Q: What chemical problem does this site on TtuA, an HTH-type transcriptional regulator from Pseudomonadota, pose?

A: It is a largely helical surface, rich in leucine and dotted with charges. A binder must cover greasy side chains without stranding charged groups away from water. The structures and binding effects described here are all computed, and none is measured.

Q: The target sequence is: MTHLLNEMSGLIAFVRTVEVGSFSAAARDLKTSPSAISKSVGRLEKLVGSRLFLRSTRALTLTPDGQMLFERIGPLLRELDASDDGLSSSSGLL

The starting minibinder is: NKKKKKKKMLAAILALMLKFLKIMFEKSKKNGSEETKKKFKKIYKKAQKSFMDIMKEIEEEEKNQ

Folding the sequences together gives this model.
């Protein structure tokens, strides 16, 4: 359960960051810190074995792997998030 | 082979998502409205189809090698 929740928090953090365009905005939306978002995305990158973002200081840009993952997973998470509180930044995930 | 490796990674992420959705669906059966149960079922079916499609593509690529 804890391992699954950590991996899901990484997916949620990743998708929200892409949708809102910055780690800071995603952190506000998920009611956590930018560093927690960055760590959650980093765990996902380790799981996938690839970088999902280019690490630019001024712009947040998806890698090709990041784009592919977002296109496949983003709509599913958006539907789930819109349907109930299960994927919102509920206690203990972030 | 790089394309195949990316498909296998996507399949693993979809499998993770299916496990999570199954847990959420079971919770909704106990405490959720009928609308919530229908939404989770719909999302689960979409994720399952994507997973099956990717697995089919991986199997076809392995067969051709």
């Amino acid at each position: 359960m804890t391992h699954l929740l950590n991996e899901m928090s990484g997916l949620i953090a990743f998708v929200r960051t892409v949708e809102v365009g910055s780690f800071s905005a995603a952190a506000r939306d998920l009611k956590t810190s930018p560093s927690a978002i960055s760590k959650s995305v980093g765990r996902l990158e380790k799981l996938v074995g690839s970088r999902l973002f280019l690490r630019s200081t001024r712009a947040l840009t998806l890698t090709p792997d990041g784009q592919m993952l977002f296109e496949r997973i983003g709509p599913l998470l958006r539907e789930l998030d819109a349907s109930d509180d299960g994927l919102s930044s509920s206690s203990g995930l972030l | 082979n790089k394309k195949k490796k990316k498909k296998k990674m996507l399949a693993a992420i979809l499998a993770l998502m299916l496990k999570f959705l199954k847990i959420m669906f079971e919770k909704s059966k106990k405490n959720g409205s009928e609308e919530t149960k229908k939404k989770f079922k719909k999302i689960y079916k979409k994720a399952q189809k994507s997973f099956m499609d990717i697995m089919k593509e991986i199997e076809e690529e392995e067969k051709n090698q």

What does swapping L14R+F40T+M55Q into the binder do?

A: The calculation favors it, and it becomes the incumbent. The start has no reliable predicted pose, and none of the new residues touches the target consistently, so contacts do not explain the gain.

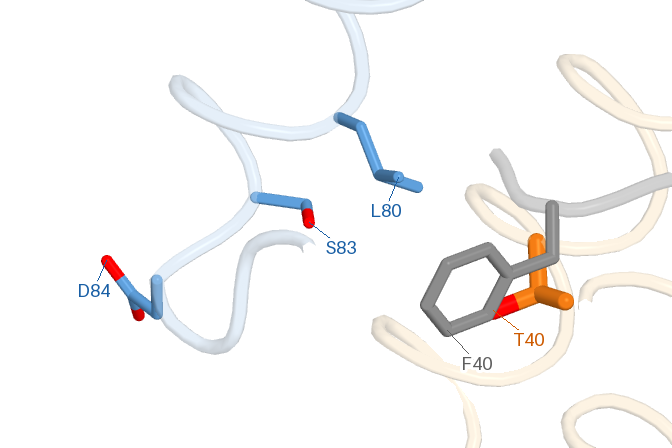
F40T near target L80, S83 and D84, with the old side chain gray, the new one orange and target residues blue. These views use one predicted model apiece and draw its polar contacts as dashes; some don't hold up in repeat predictions, and the text doesn't count them.

Q: And A15M+F20L+E26M on top of that?

A: This is expected to be a stronger binder, and all three swaps carry forward. On the binder's first helix, M15 and M26 reach target L47 and M1, where their predecessors made no steady contact. F20 lay against target L76, L77 and L80, whereas L20 only grazes the surface. Binder K27 gains a salt bridge to target D84, while binder I43 loses target L80. The flexible methionines may extend the nonpolar coverage, but no swap is tested alone.

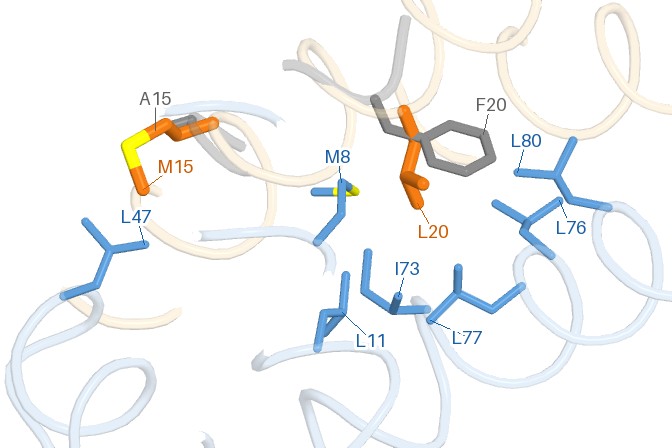
F20L and A15M with target M8, L11, L47, I73, L76, L77 and L80.

Q: How does M15I+K27R+E57D fare?

A: It is disfavored by the calculation. The shorter, branched I15 loses target L47, and R27 gives up lysine's bridge to target D84. On the second helix, D57 still pairs with target R72. Either loss could contribute.

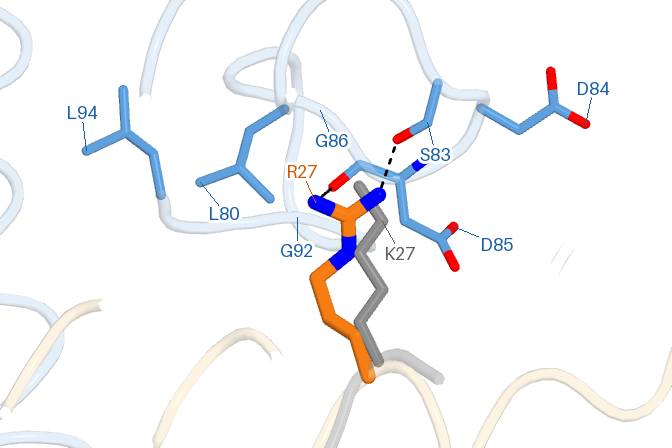
K27R with target L80, S83, D84 and G86.

Q: What about K8D+L10I+M24K?

A: A much weaker binder is expected, with no dependable pose. In the incumbent, K8 brushes target V48 and G49, L10 rests on target M68, and M24 on target L80. A charge beside that leucine could be costly, as could reshaping position 10.

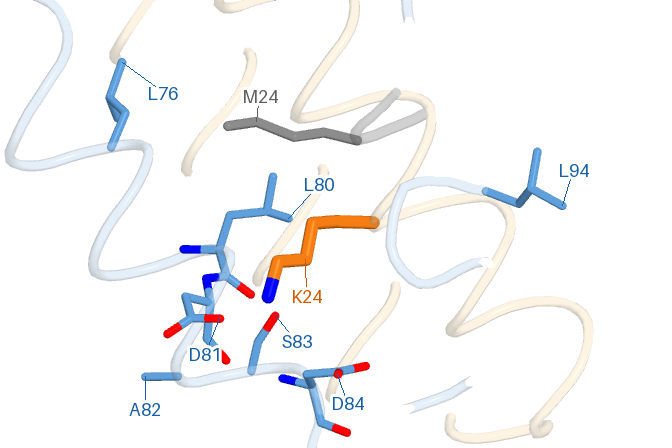
M24K, laid onto the earlier design's pose, with target L76, L80 and D84.

Q: What happens with A12M+K19L+K22W?

A: The calculation strongly disfavors it and cannot place it reliably. Binder A12 sits against target V48, where methionine may not fit. K19 lies along target L4 and pairs with E7, an ion pair leucine cannot form. Tryptophan adds bulk where K22 merely skims target L4. The blame cannot be divided.

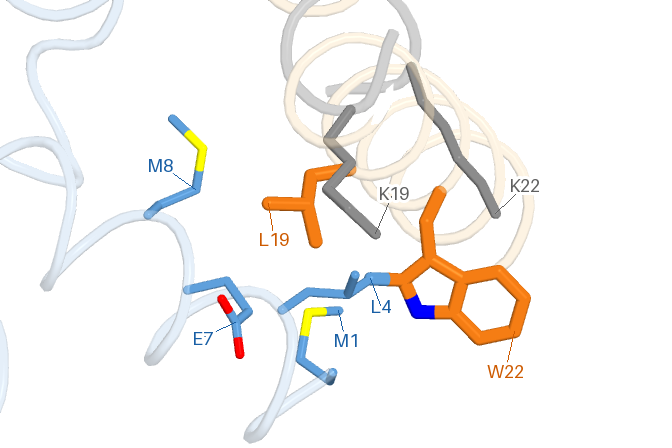
K19L and K22W with target M1, L4, E7 and M8.

Q: And I13V+L16I+I23M?

A: Expect a weaker binder. I13 spans target M68, L69, R72 and I73, but the smaller valine keeps only R72. Position 16 trades target L44 for I73 while holding L11, and M23 adds target L87 to L4 and M8. Thinner packing at 13 is a plausible cause, suggesting that fit matters even among similar residues.

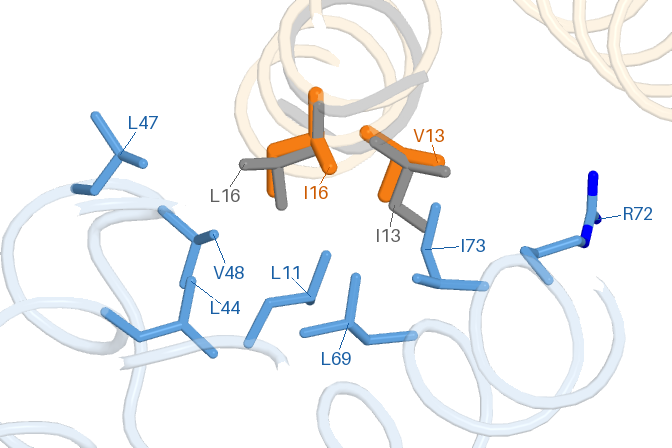
L16I and I13V with target L11, L44, L69, R72 and I73.

Q: What comes of L16R+M26I+A47P?

A: It is heavily disfavored, and no trustworthy pose remains. Arginine brings a charge to where L16 nestles against target L11 and L44, and proline tends to break helices, here the binder's second. Both are likely liabilities. Isoleucine also replaces the methionine that reaches target M1.

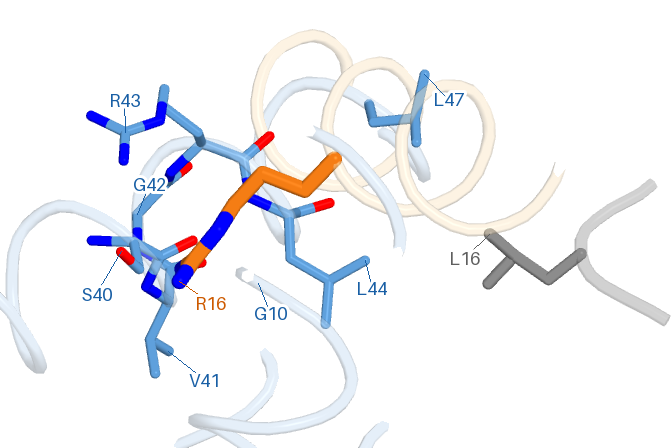
L16R, laid onto the earlier design's pose, with target V41, R43, L44 and L47.

Q: How about L10A+K22R?

A: This design is expected to be a far weaker binder, without a settled pose. Alanine has little with which to cover target M68 as L10 does. K22R keeps the charge at a marginal contact with target L4, so position 10 is the likelier cause, though unproven.

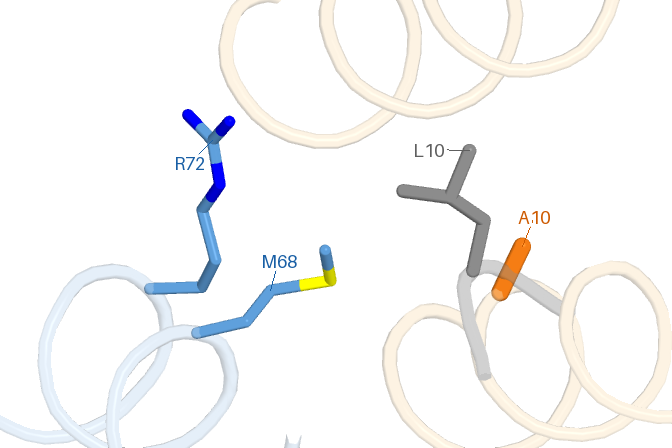
L10A with target M68 and R72.

Q: What does K27E+E57Y give?

A: The calculation disfavors it by a wide margin, leaving its placement uncertain. Binder K27 pairs with target D84, and binder E57 with target R72. Glutamate at 27 would face a like charge, and tyrosine cannot form a salt bridge, so repulsion may compound the loss of both pairs.

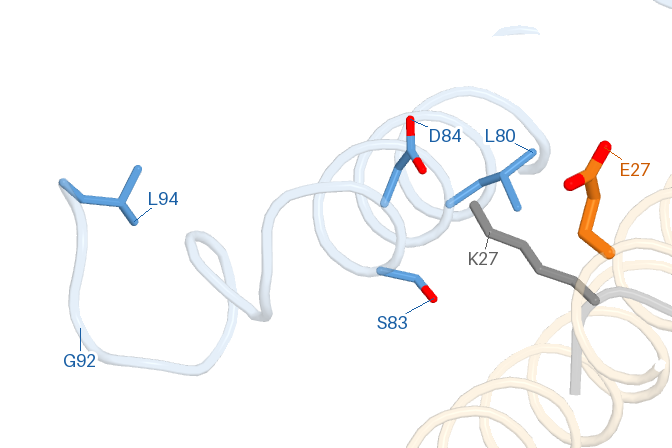
K27E with target L80, S83 and D84.

Q: And L10Y alone?

A: A much weaker binder is predicted. Tyrosine still lies on target M68, but binder M9 loses that residue, while binder L16 and L20 pick up target L47 and L11. The ring may shift how the helix sits. This swap isolates position 10, and the designs with isoleucine and alanine there are consistent with a preference for leucine's shape.

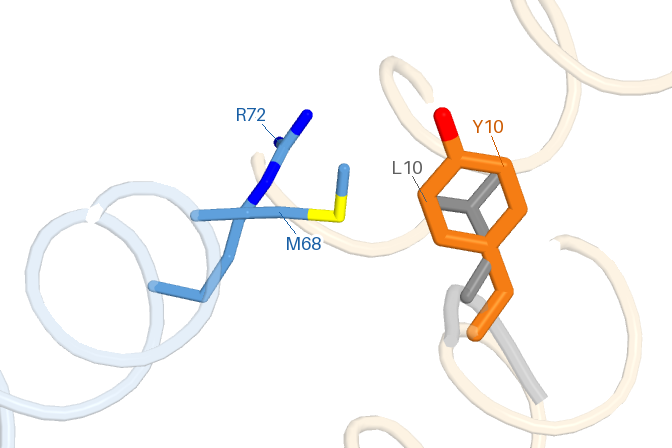
L10Y with target M68 and R72.

Q: Where does I43L+E57I land?

A: It is disfavored. L43 adds target L80 to its contact with E79, but I57 only grazes target R72, losing glutamate's salt bridge. The bridge from binder K27 to target D84 also goes. The lost ion pairs may outweigh the added packing.

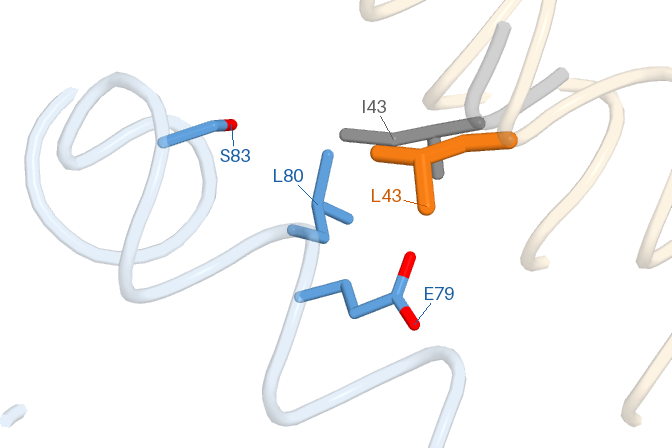
I43L with target E79, L80 and S83.

Q: What is the outcome of S50E?

A: It is expected to be a stronger binder and becomes the incumbent. Serine, on the second helix, hardly reaches target L76. Glutamate lays its carbon chain against that leucine and forms a salt bridge with target R72. As the only swap, it earns the credit, probably by suiting both neighbors.

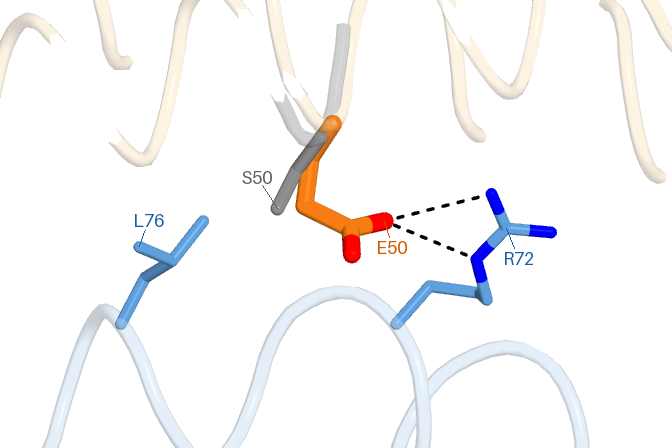
S50E with target R72 and L76.

Q: What about K8I+M24K?

A: Strongly disfavored by the calculation, it has no reliable pose. In the incumbent, K8 hydrogen-bonds to the backbone of target G49, which isoleucine's side chain cannot do, and M24 covers target L80. Both designs with M24K fare badly, but both also replace K8, so the effects remain entangled.

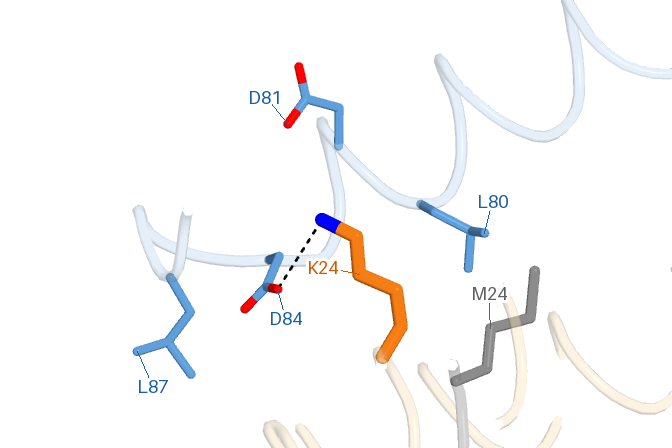
M24K with target L80, D81, D84 and L87.

Q: How does K19V+I23Y do?

A: The calculation favors it, making it the new incumbent. V19 keeps lysine's packing on target L4, E7 and M8 but loses the bridge to E7, which thus seems dispensable. Y23 keeps target M8 and exchanges L4 for L80, its ring linking two parts of the target. Binder L16 moves from target I73 to L69, and binder L20 and K22 settle onto target L76 and L4. Better overall seating may explain the gain, which belongs to the pair.

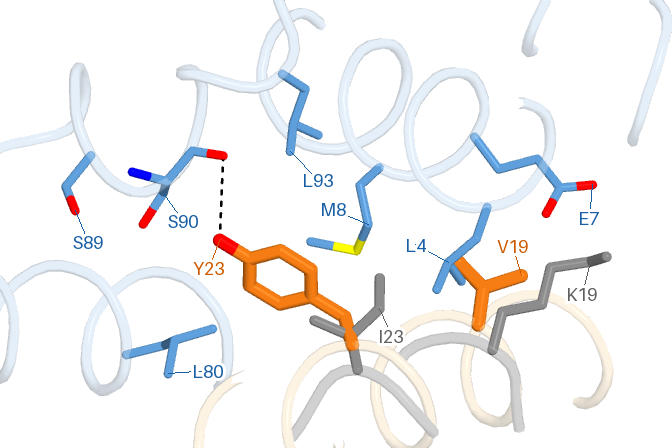
I23Y and K19V with target L4, E7, M8 and L80.

Q: And M17L+I43L?

A: The calculation sees essentially no change, so the incumbent stays. L17 holds target I73 but loses L76, which L43 picks up alongside E79 and L80. Binder M24 loses target L80. Coverage seems merely redistributed.

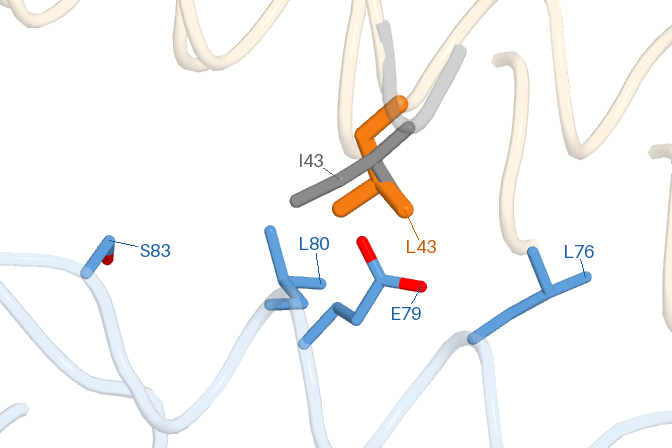
I43L with target L76, E79, L80 and S83.

Q: What about K27L+N31T+I43L?

A: Predicted binding is about level, and the swaps are not kept. L27 loses the bridge to target D84, and loop position 31 makes no steady contact either way. L43 again gains target L76 as binder M24 loses L80. The D84 bridge therefore looks optional here, unless other changes offset its loss.

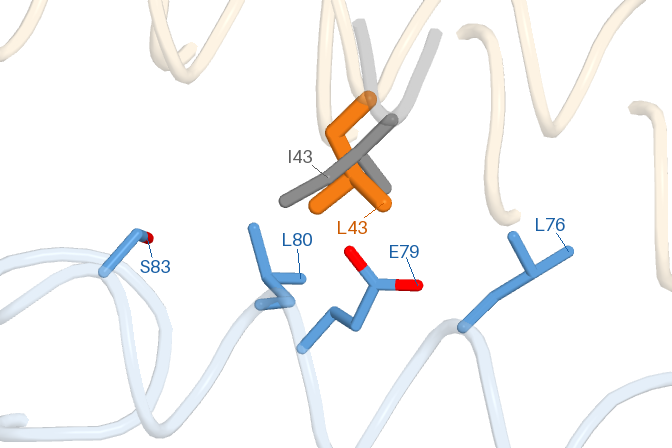
I43L beside target L76, E79, L80 and S83.

Q: Which design is best overall?

A: The one carrying L14R+F40T+M55Q, A15M+F20L+E26M, S50E and K19V+I23Y. It is expected to be a far stronger binder than the start, with a confidently predicted interface.

Its sequence is: NKKKKKKKMLAAIRMLMLVLLKYMFMKSKKNGSEETKKKTKKIYKKAQKEFMDIQKEIEEEEKNQ

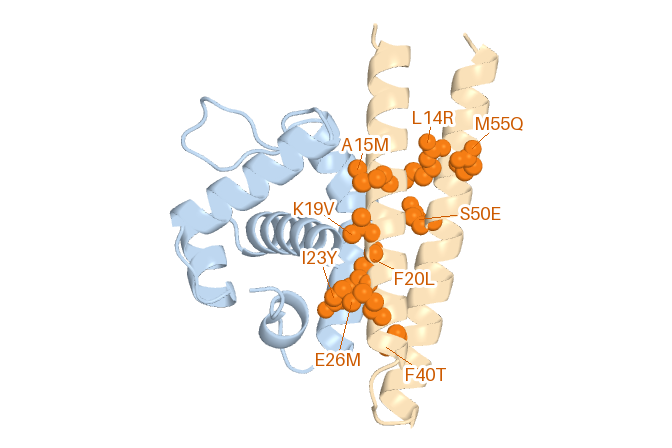
The final complex, with the target pale blue, the binder pale orange and side chains that differ from the start as orange spheres.

Q: What does this target want from a binder?

A: The predictions favor a well-fitted nonpolar face on the first helix. Binder M9, L10 and I13 cover target M68, with leucine at 10 the best supported choice. Small A12 and longer M15 meet target V48 and L47, while L16 sits among target L11, L44, V48 and L69. Binder M17 and L20 cover target L76. Binder V19, aromatic Y23 and M26 share the patch around target M1, L4 and M8, and Y23 and M24 reach target L80.

On the second helix, the predictions favor acids at 50 and 57 facing target R72. Position 43 seems to accept isoleucine or leucine, and binder K46 pairs with target E79, though it is never varied.

They disfavor tyrosine at 10. Less certainly, since the swaps come in groups, they argue against charges at 16 or 24, replacing K8, extra bulk at 12, shorter side chains at 10, 13 or 15, an acid at 27 facing target D84, and proline within a helix.